# Mutating a nanobody against a Flavobacteriaceae DUF1508 domain-containing protein

Target, a DUF1508 domain-containing protein: MIKYFTDKSGNHAFKLESTNGNTLLESIPYTNKNDLEQVAATLNILVTKPLLFERKTNYKGEFLFMLKDDQGKVVGNSILYTSEAGMENGIKNLRNIVAPNTTSKP

Starting nanobody, numbered sequentially along the chain: EVQLVESGGGVVQPGGSLRLSCAASGFTIRGYSLYWYRQAAGIERELIALISDRGRTDYVDSVKGRFTISRDNSENTMYLQMNSLRAEDTGLYYCTAFRLPGGGRYSGYEEYWGQGTLVTVSS

All structures and binding effects here were predicted by computation, and none was tested experimentally.

## Round 1: Y109V and E111W

Y109V and E111W, both in CDR3, were together predicted to weaken binding. In the starting nanobody, Tyr109 rested against the target's Ile45, and Glu111 formed salt bridges with target Lys49 and Lys105. The variant could not be placed reliably, perhaps because valine has less reach or because tryptophan cannot replace a negative charge. The starting design was retained.

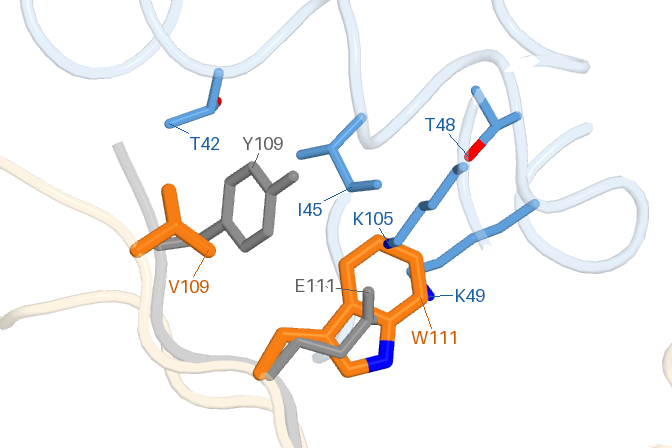
Y109V and E111W overlaid on the earlier pose, with old side chains in gray, new ones in orange and target residues, including Ile45, Lys49 and Lys105, in blue. Here and below, any dashes link polar atoms that lie close in one sampled model; only those that persist from model to model count as bonds in the text.

## Round 2: S52Q and D58V

The CDR2 mutations S52Q and D58V gave a better predicted binder, and both were kept. Asp58 had only grazed the target's Leu51, whereas Val58 packed against it, a plausible match of two nonpolar side chains. Gln52 traded Ser52's packing against target Gln71 for light contact along Asp69 to Gly72.

Elsewhere, the nanobody's Leu100 gained a backbone hydrogen bond to target Asp70, while Ser33 lost its hydrogen bonds to the same target loop. Neither mutation could be credited alone.

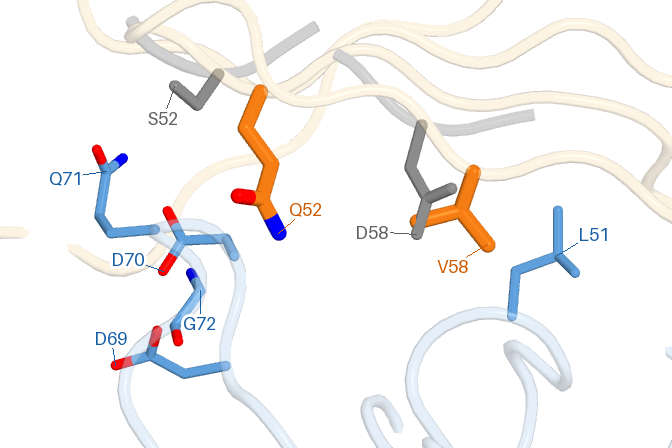
S52Q and D58V beside target Leu51 and Asp69 to Gly72.

## Round 3: S33F and R105S

Combining S33F with R105S was predicted to diminish binding sharply. Ser33 in CDR1 had sat against the target's Asp70, and Arg105 in CDR3 had made a backbone hydrogen bond to target Gln38. A phenyl ring may have crowded Asp70, but no dependable pose emerged to confirm this. Both mutations were dropped.

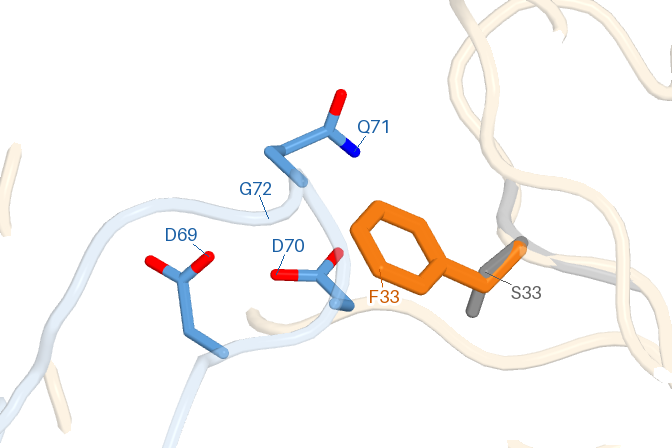
S33F laid onto the earlier pose near target Asp69 to Gly72.

## Round 4: F98E

F98E made the nanobody a far poorer predicted binder and was rejected. Phe98 in CDR3 had packed against the target's Ile45, Leu46, Lys49 and Asp70. With glutamate there, the binding mode became uncertain, suggesting that this flexible, charged side chain did not make up for the lost ring.

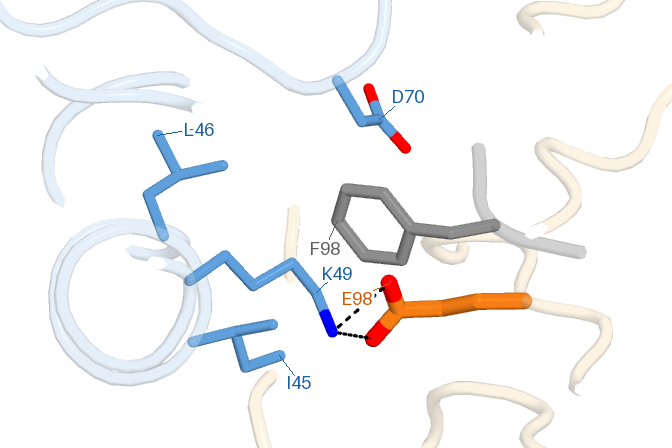
F98E among target Ile45, Leu46, Lys49 and Asp70.

## Round 5: L50W and G104Q

L50W and G104Q were predicted to destabilize the complex severely, so neither was kept. Leu50 in CDR2 had leaned on the target's Leu51, while Gly104 in CDR3 had skimmed target Asp35 and Gln38. Both replacements added bulk, and either might have spoiled the fit, though the modeled pose was too uncertain to tell.

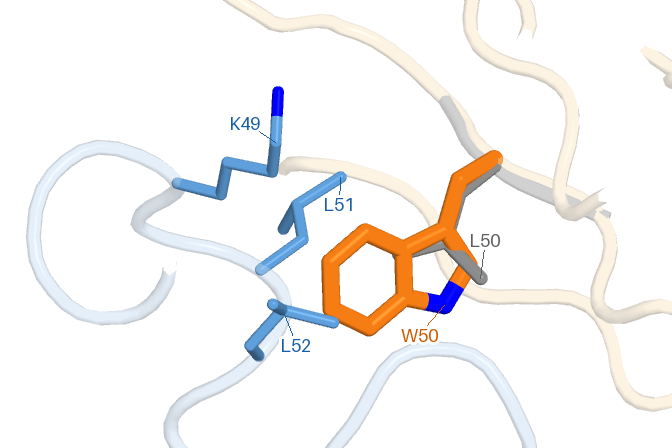
L50W superimposed on the earlier pose beside target Lys49, Leu51 and Leu52.

## Round 6: Q52G

On its own, Q52G was predicted to weaken binding greatly, and it was discarded. The nanobody's Gln52 had only brushed target Asp69 to Gly72, yet the glycine variant had no convincing placement. Such light contacts did not explain so large a loss. Extra flexibility in CDR2 was one possibility.

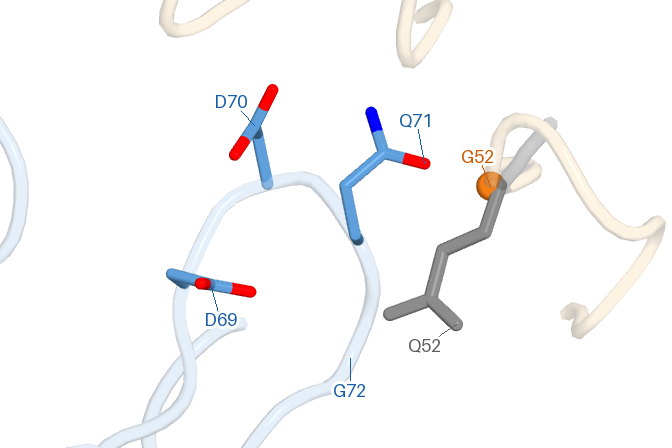
Q52G on the earlier pose, facing target Asp69 to Gly72.

## Round 7: S33L and F98Y

With S33L and F98Y, the nanobody was a much poorer predicted binder than the best design so far. Its Ser33 and Phe98 had both touched the target's Asp70, with the ring also covering Ile45, Leu46 and Lys49. The larger leucine or tyrosine's added hydroxyl may have been hard to accommodate, but the new contacts could not be established.

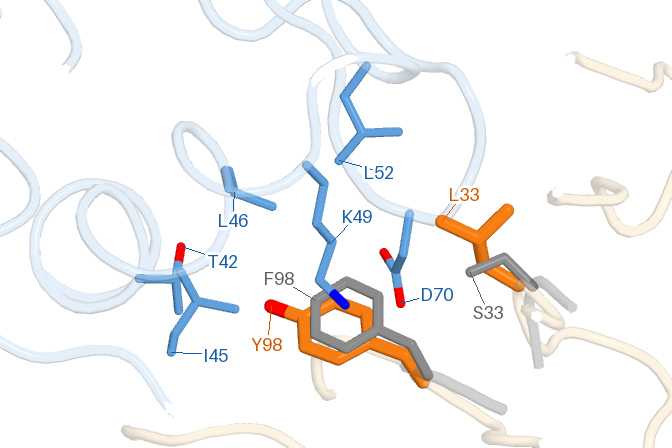
S33L and F98Y with target residues including Ile45, Leu46, Lys49 and Asp70.

## Round 8: R99D and Y106T

The CDR3 pair R99D and Y106T was predicted to diminish binding greatly and was set aside. Arg99 had lightly touched the target's Asp70, and Tyr106 had lain against target Gln38 and Ala41. No trustworthy pose resulted. Aspartate may have repelled Asp70, or threonine may have been too short to replace the ring.

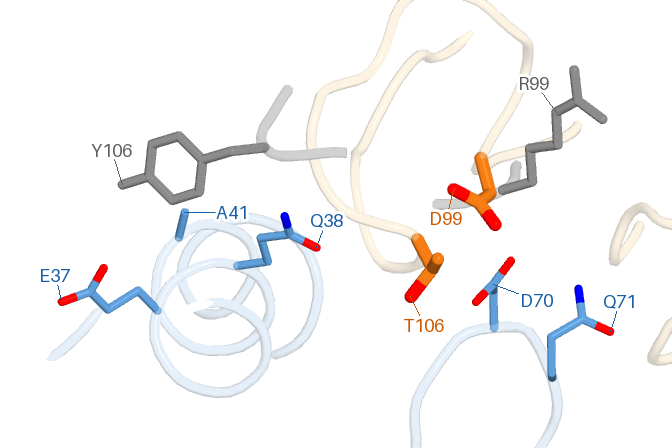
R99D and Y106T overlaid on the earlier pose near target Gln38, Ala41 and Asp70.

## Round 9: Q52Y and R99N

Q52Y with R99N produced a far poorer predicted binder, and neither was carried forward. The nanobody's Gln52 and Arg99 had made only glancing contact with the target loop around Asp70, and the variant's position was unresolved. The pair added a ring and removed a positive charge near acidic target residues, but the contacts offered no clear cause.

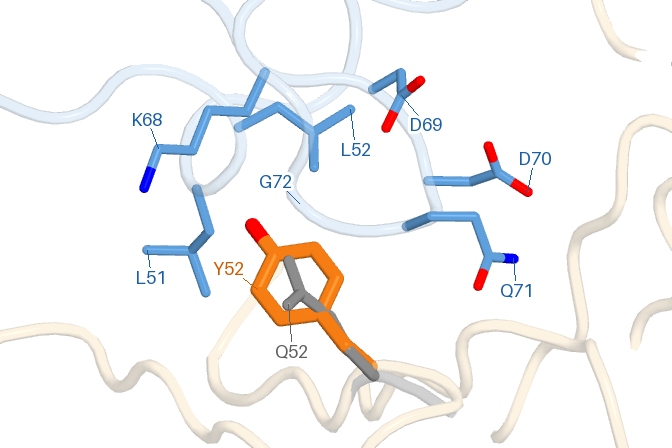
Q52Y placed on the earlier pose beside target Leu51, Leu52 and Lys68 to Gly72.

## Round 10: V58F

V58F was predicted to destabilize the complex substantially, so valine stayed. The nanobody's Val58 had nestled against target Leu51, while the phenylalanine variant found no reliable pose. Since both side chains are nonpolar, size or shape was the likelier problem.

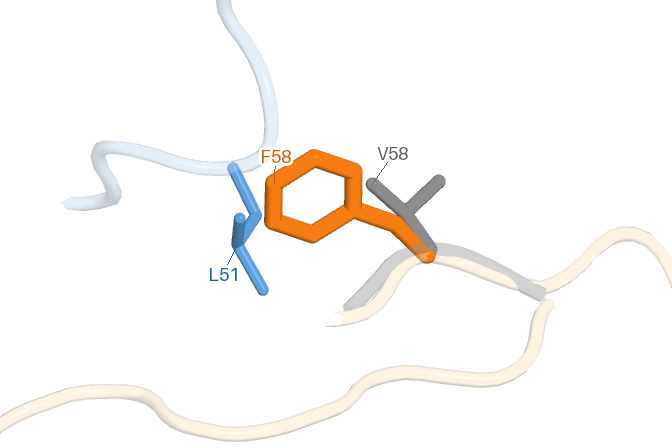
V58F laid onto the earlier pose next to target Leu51.

## Round 11: Q52G and F98E

Together, Q52G and F98E were predicted to weaken binding and were not adopted. In a shifted pose, the nanobody's Glu98 formed a salt bridge with target Lys49 in place of Phe98's broad packing, and Gly52 scarcely reached target Asp70.

The nanobody's Ser33 gained a hydrogen bond to Asp70, but its Leu100 lost one and moved from target Thr42 to Ile45. The rearrangement may explain why the pair cost less than either mutation alone.

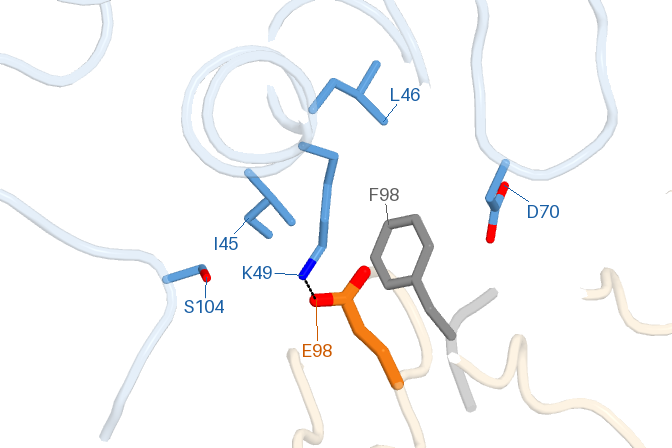
F98E with target Ile45, Leu46, Lys49, Asp70 and Ser104.

## Round 12: L100F and Y106G

L100F and Y106G were predicted to diminish binding steeply, leaving the best design so far unchanged. In CDR3, Leu100 had packed against target Thr42 and Asp70, with a backbone hydrogen bond to the latter, and Tyr106 had covered target Gln38 and Ala41. Enlarging one side chain and removing the other may have reshaped CDR3, although the variant's pose remained uncertain.

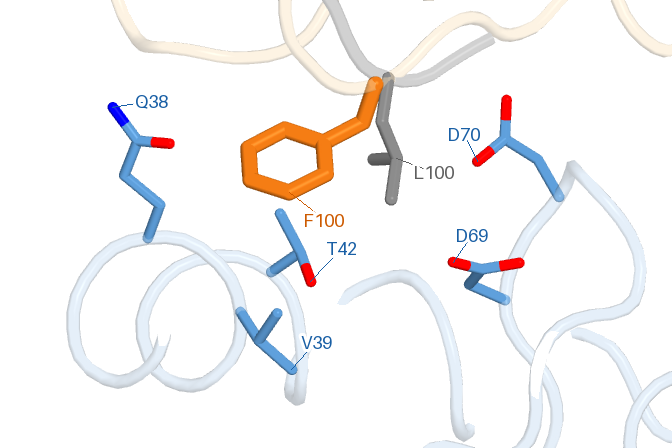
L100F near target residues including Gln38, Thr42 and Asp70.

## Round 13: R56Y

R56Y was predicted to strengthen binding and joined S52Q and D58V in the best design so far. Arg56 in CDR2 had formed a salt bridge with the target's Glu54, but it also sat near the positive charge of target Lys68. Tyr56 made no consistent target contact, so relief from that repulsion may have outweighed the lost salt bridge.

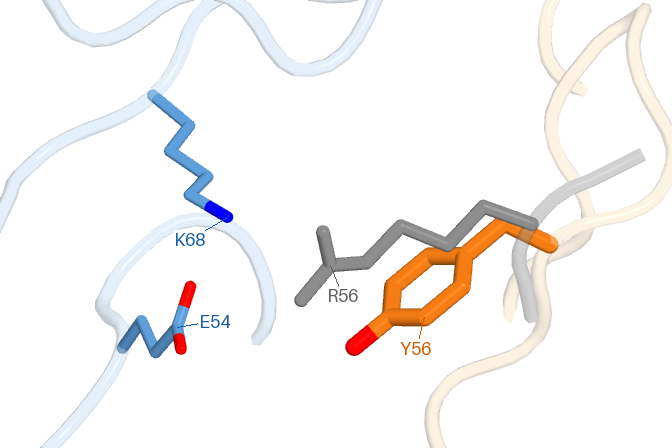
R56Y beside target Glu54 and Lys68.

## Round 14: Q52S and F98D

Q52S and F98D were predicted to boost binding, and both were carried forward. The nanobody's Asp98 exchanged Phe98's packing for a salt bridge with target Lys49, despite lying near the like charge of target Asp70. The pose shifted, and the restored Ser52 packed against and hydrogen-bonded to target Gln71, which Gln52 had merely brushed.

The nanobody's Asp53 and Arg54 also engaged Gln71, and its Ser33 regained a hydrogen bond to Asp70. In return, its Tyr37 lost a hydrogen bond to Lys49 and its Leu100 let go of Asp70. The new polar network apparently more than covered these losses. Aspartate may have fitted better than the longer glutamate, but only aspartate was paired with Ser52.

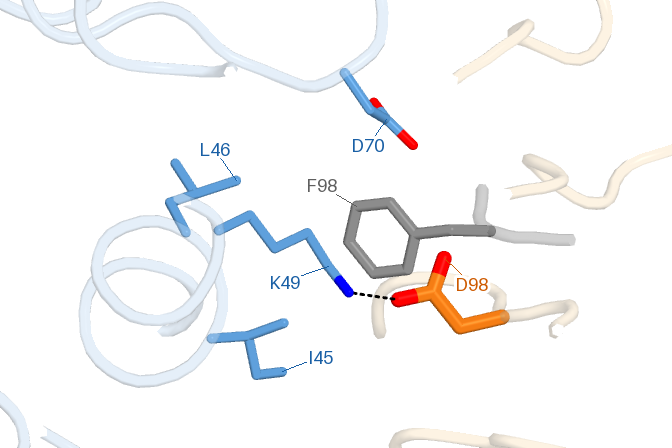
F98D among target Ile45, Leu46, Lys49 and Asp70.

## Round 15: Y35P

Y35P yielded a much poorer predicted binder and was dropped. Tyr35 in CDR1 had rested against the target's Lys49, and the proline variant could not be positioned with confidence. Proline removes the aromatic ring and constrains the backbone, so it may have disturbed both the contact and the local fold.

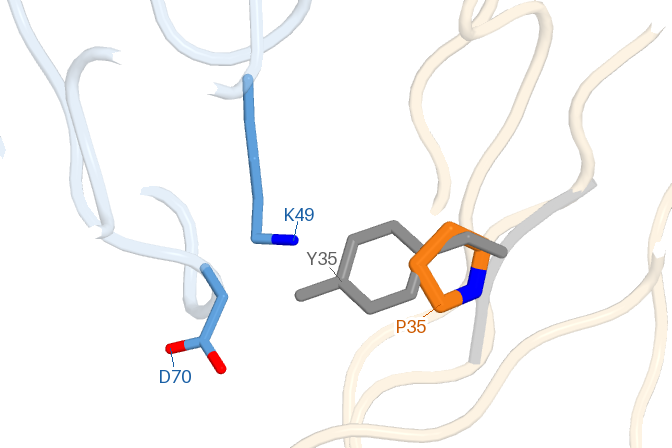
Y35P overlaid on the earlier pose near target Lys49 and Asp70.

## Round 16: V58G and Y109F

V58G plus Y109F was predicted to weaken binding markedly, and neither was retained. The nanobody's Phe109 packed against target Ile45 as tyrosine had, but Gly58 kept only a trace of valine's contact with target Leu51. That lost packing seemed the likelier cause, and a new hydrogen bond from nanobody Tyr56 to target Lys68 did not compensate.

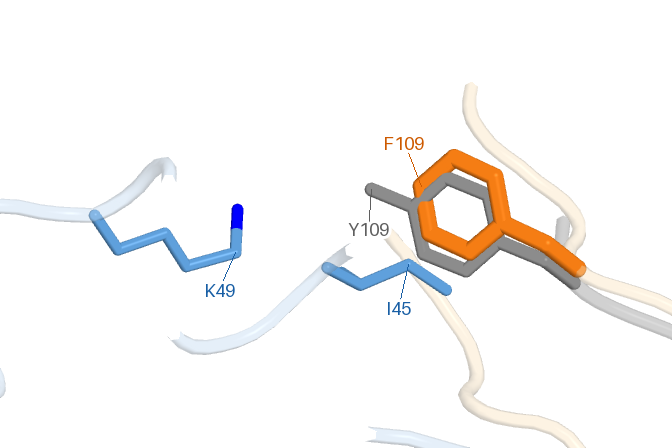
Y109F beside target Ile45 and Lys49.

## Round 17: Y59L

Y59L left predicted binding essentially unchanged, and tyrosine was kept. Either side chain at this CDR2 position only grazed the target's Leu51, consistent with a peripheral role. The nanobody's Arg45 gained a hydrogen bond to the backbone of target Pro106, and its Glu111 a salt bridge with target Lys105, without evident benefit.

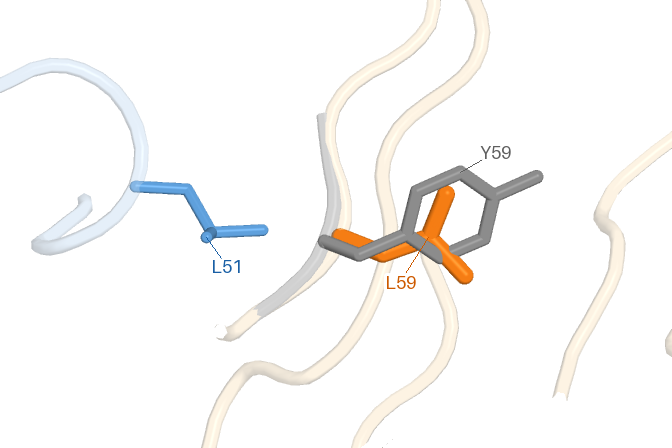
Y59L next to target Leu51.

## Round 18: Y56R and V58M

Y56R and V58M were predicted to destabilize the complex greatly and were rejected. By now, the nanobody's Tyr56 lay against target Asp70, Gln71 and Gly72. Arginine touched the last two and hydrogen-bonded to Gln71's backbone, but brought positive charge back near target Lys68.

Met58 reached target Leu52 as well as Leu51, while the nanobody's Ser33 and Ser52 lost their packing against the target loop. Repulsion, a displaced fit or both may have outweighed the added contacts.

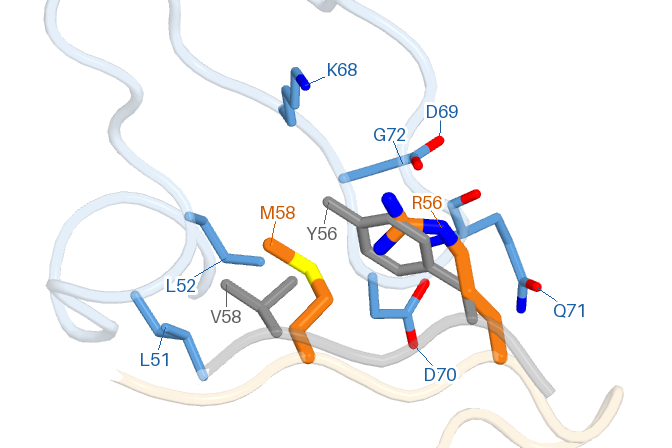
Y56R and V58M with target Leu51, Leu52 and Lys68 to Gly72.

## Round 19: Y59F and D98H

The variant carrying Y59F and D98H was a far poorer predicted binder and was discarded. The nanobody's Phe59 skimmed target Leu51 just as tyrosine had. His98, however, lost Asp98's salt bridge and made only faint contact with target Ile45 and Lys49, making it the more probable cause.

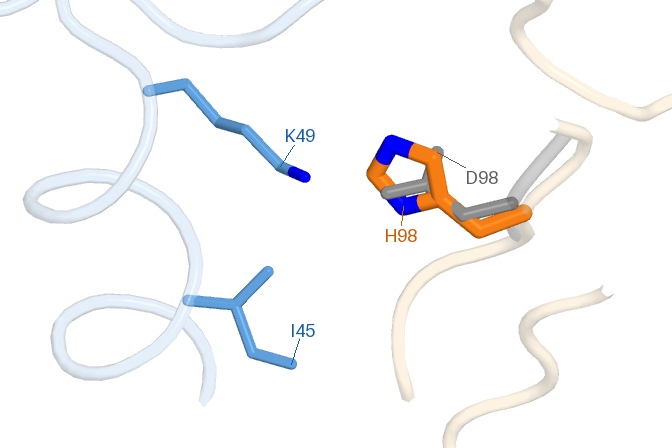
D98H near target Ile45 and Lys49.

## The final design: R56Y, D58V and F98D

The overall best came from round 14 and was a far better predicted binder than the starting nanobody. It carried R56Y, D58V and F98D, with position 52 back to serine.

Final nanobody: EVQLVESGGGVVQPGGSLRLSCAASGFTIRGYSLYWYRQAAGIERELIALISDRGYTVYVDSVKGRFTISRDNSENTMYLQMNSLRAEDTGLYYCTADRLPGGGRYSGYEEYWGQGTLVTVSS

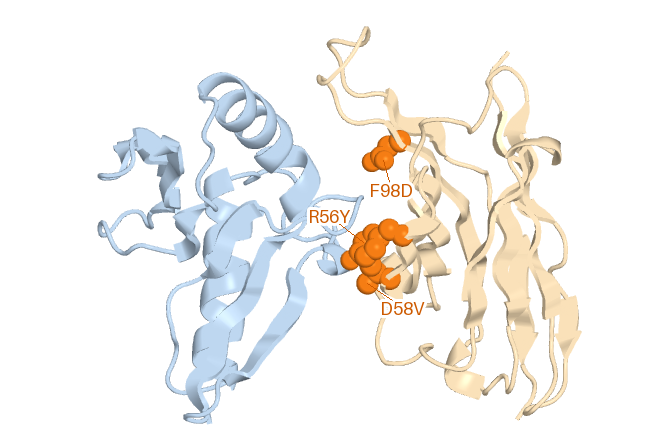
The final complex, with the target in pale blue, the nanobody in pale orange and the R56Y, D58V and F98D side chains as orange spheres.

## What this target wants from a binder

The predictions favored nonpolar packing on the target's helical residues. Leu47, Leu50, Val58 and Val60 of the nanobody gathered around target Leu51, while Leu100 and Tyr109 covered target Ile45. Position 58 did best with compact valine, and designs with glycine, methionine or phenylalanine there fared much worse.

Around target Lys49 and the Asp70 to Gly72 loop, they favored short polar side chains flanked by tyrosines. The nanobody's Asp98, introduced alongside Ser52, paired with Lys49, against which its Tyr35 also packed. Its Ser33, Ser52 and Asp53 supplied hydrogen bonds to the loop, and neutral Tyr56 lay against it.

The predictions argued against positive charge near target Lys68, and against proline at nanobody position 35, glycine at 52 and glutamate at 98. Histidine at 98 and bulkier residues at 33, 50 and 100 also looked unfavorable, although each was tried only alongside another mutation.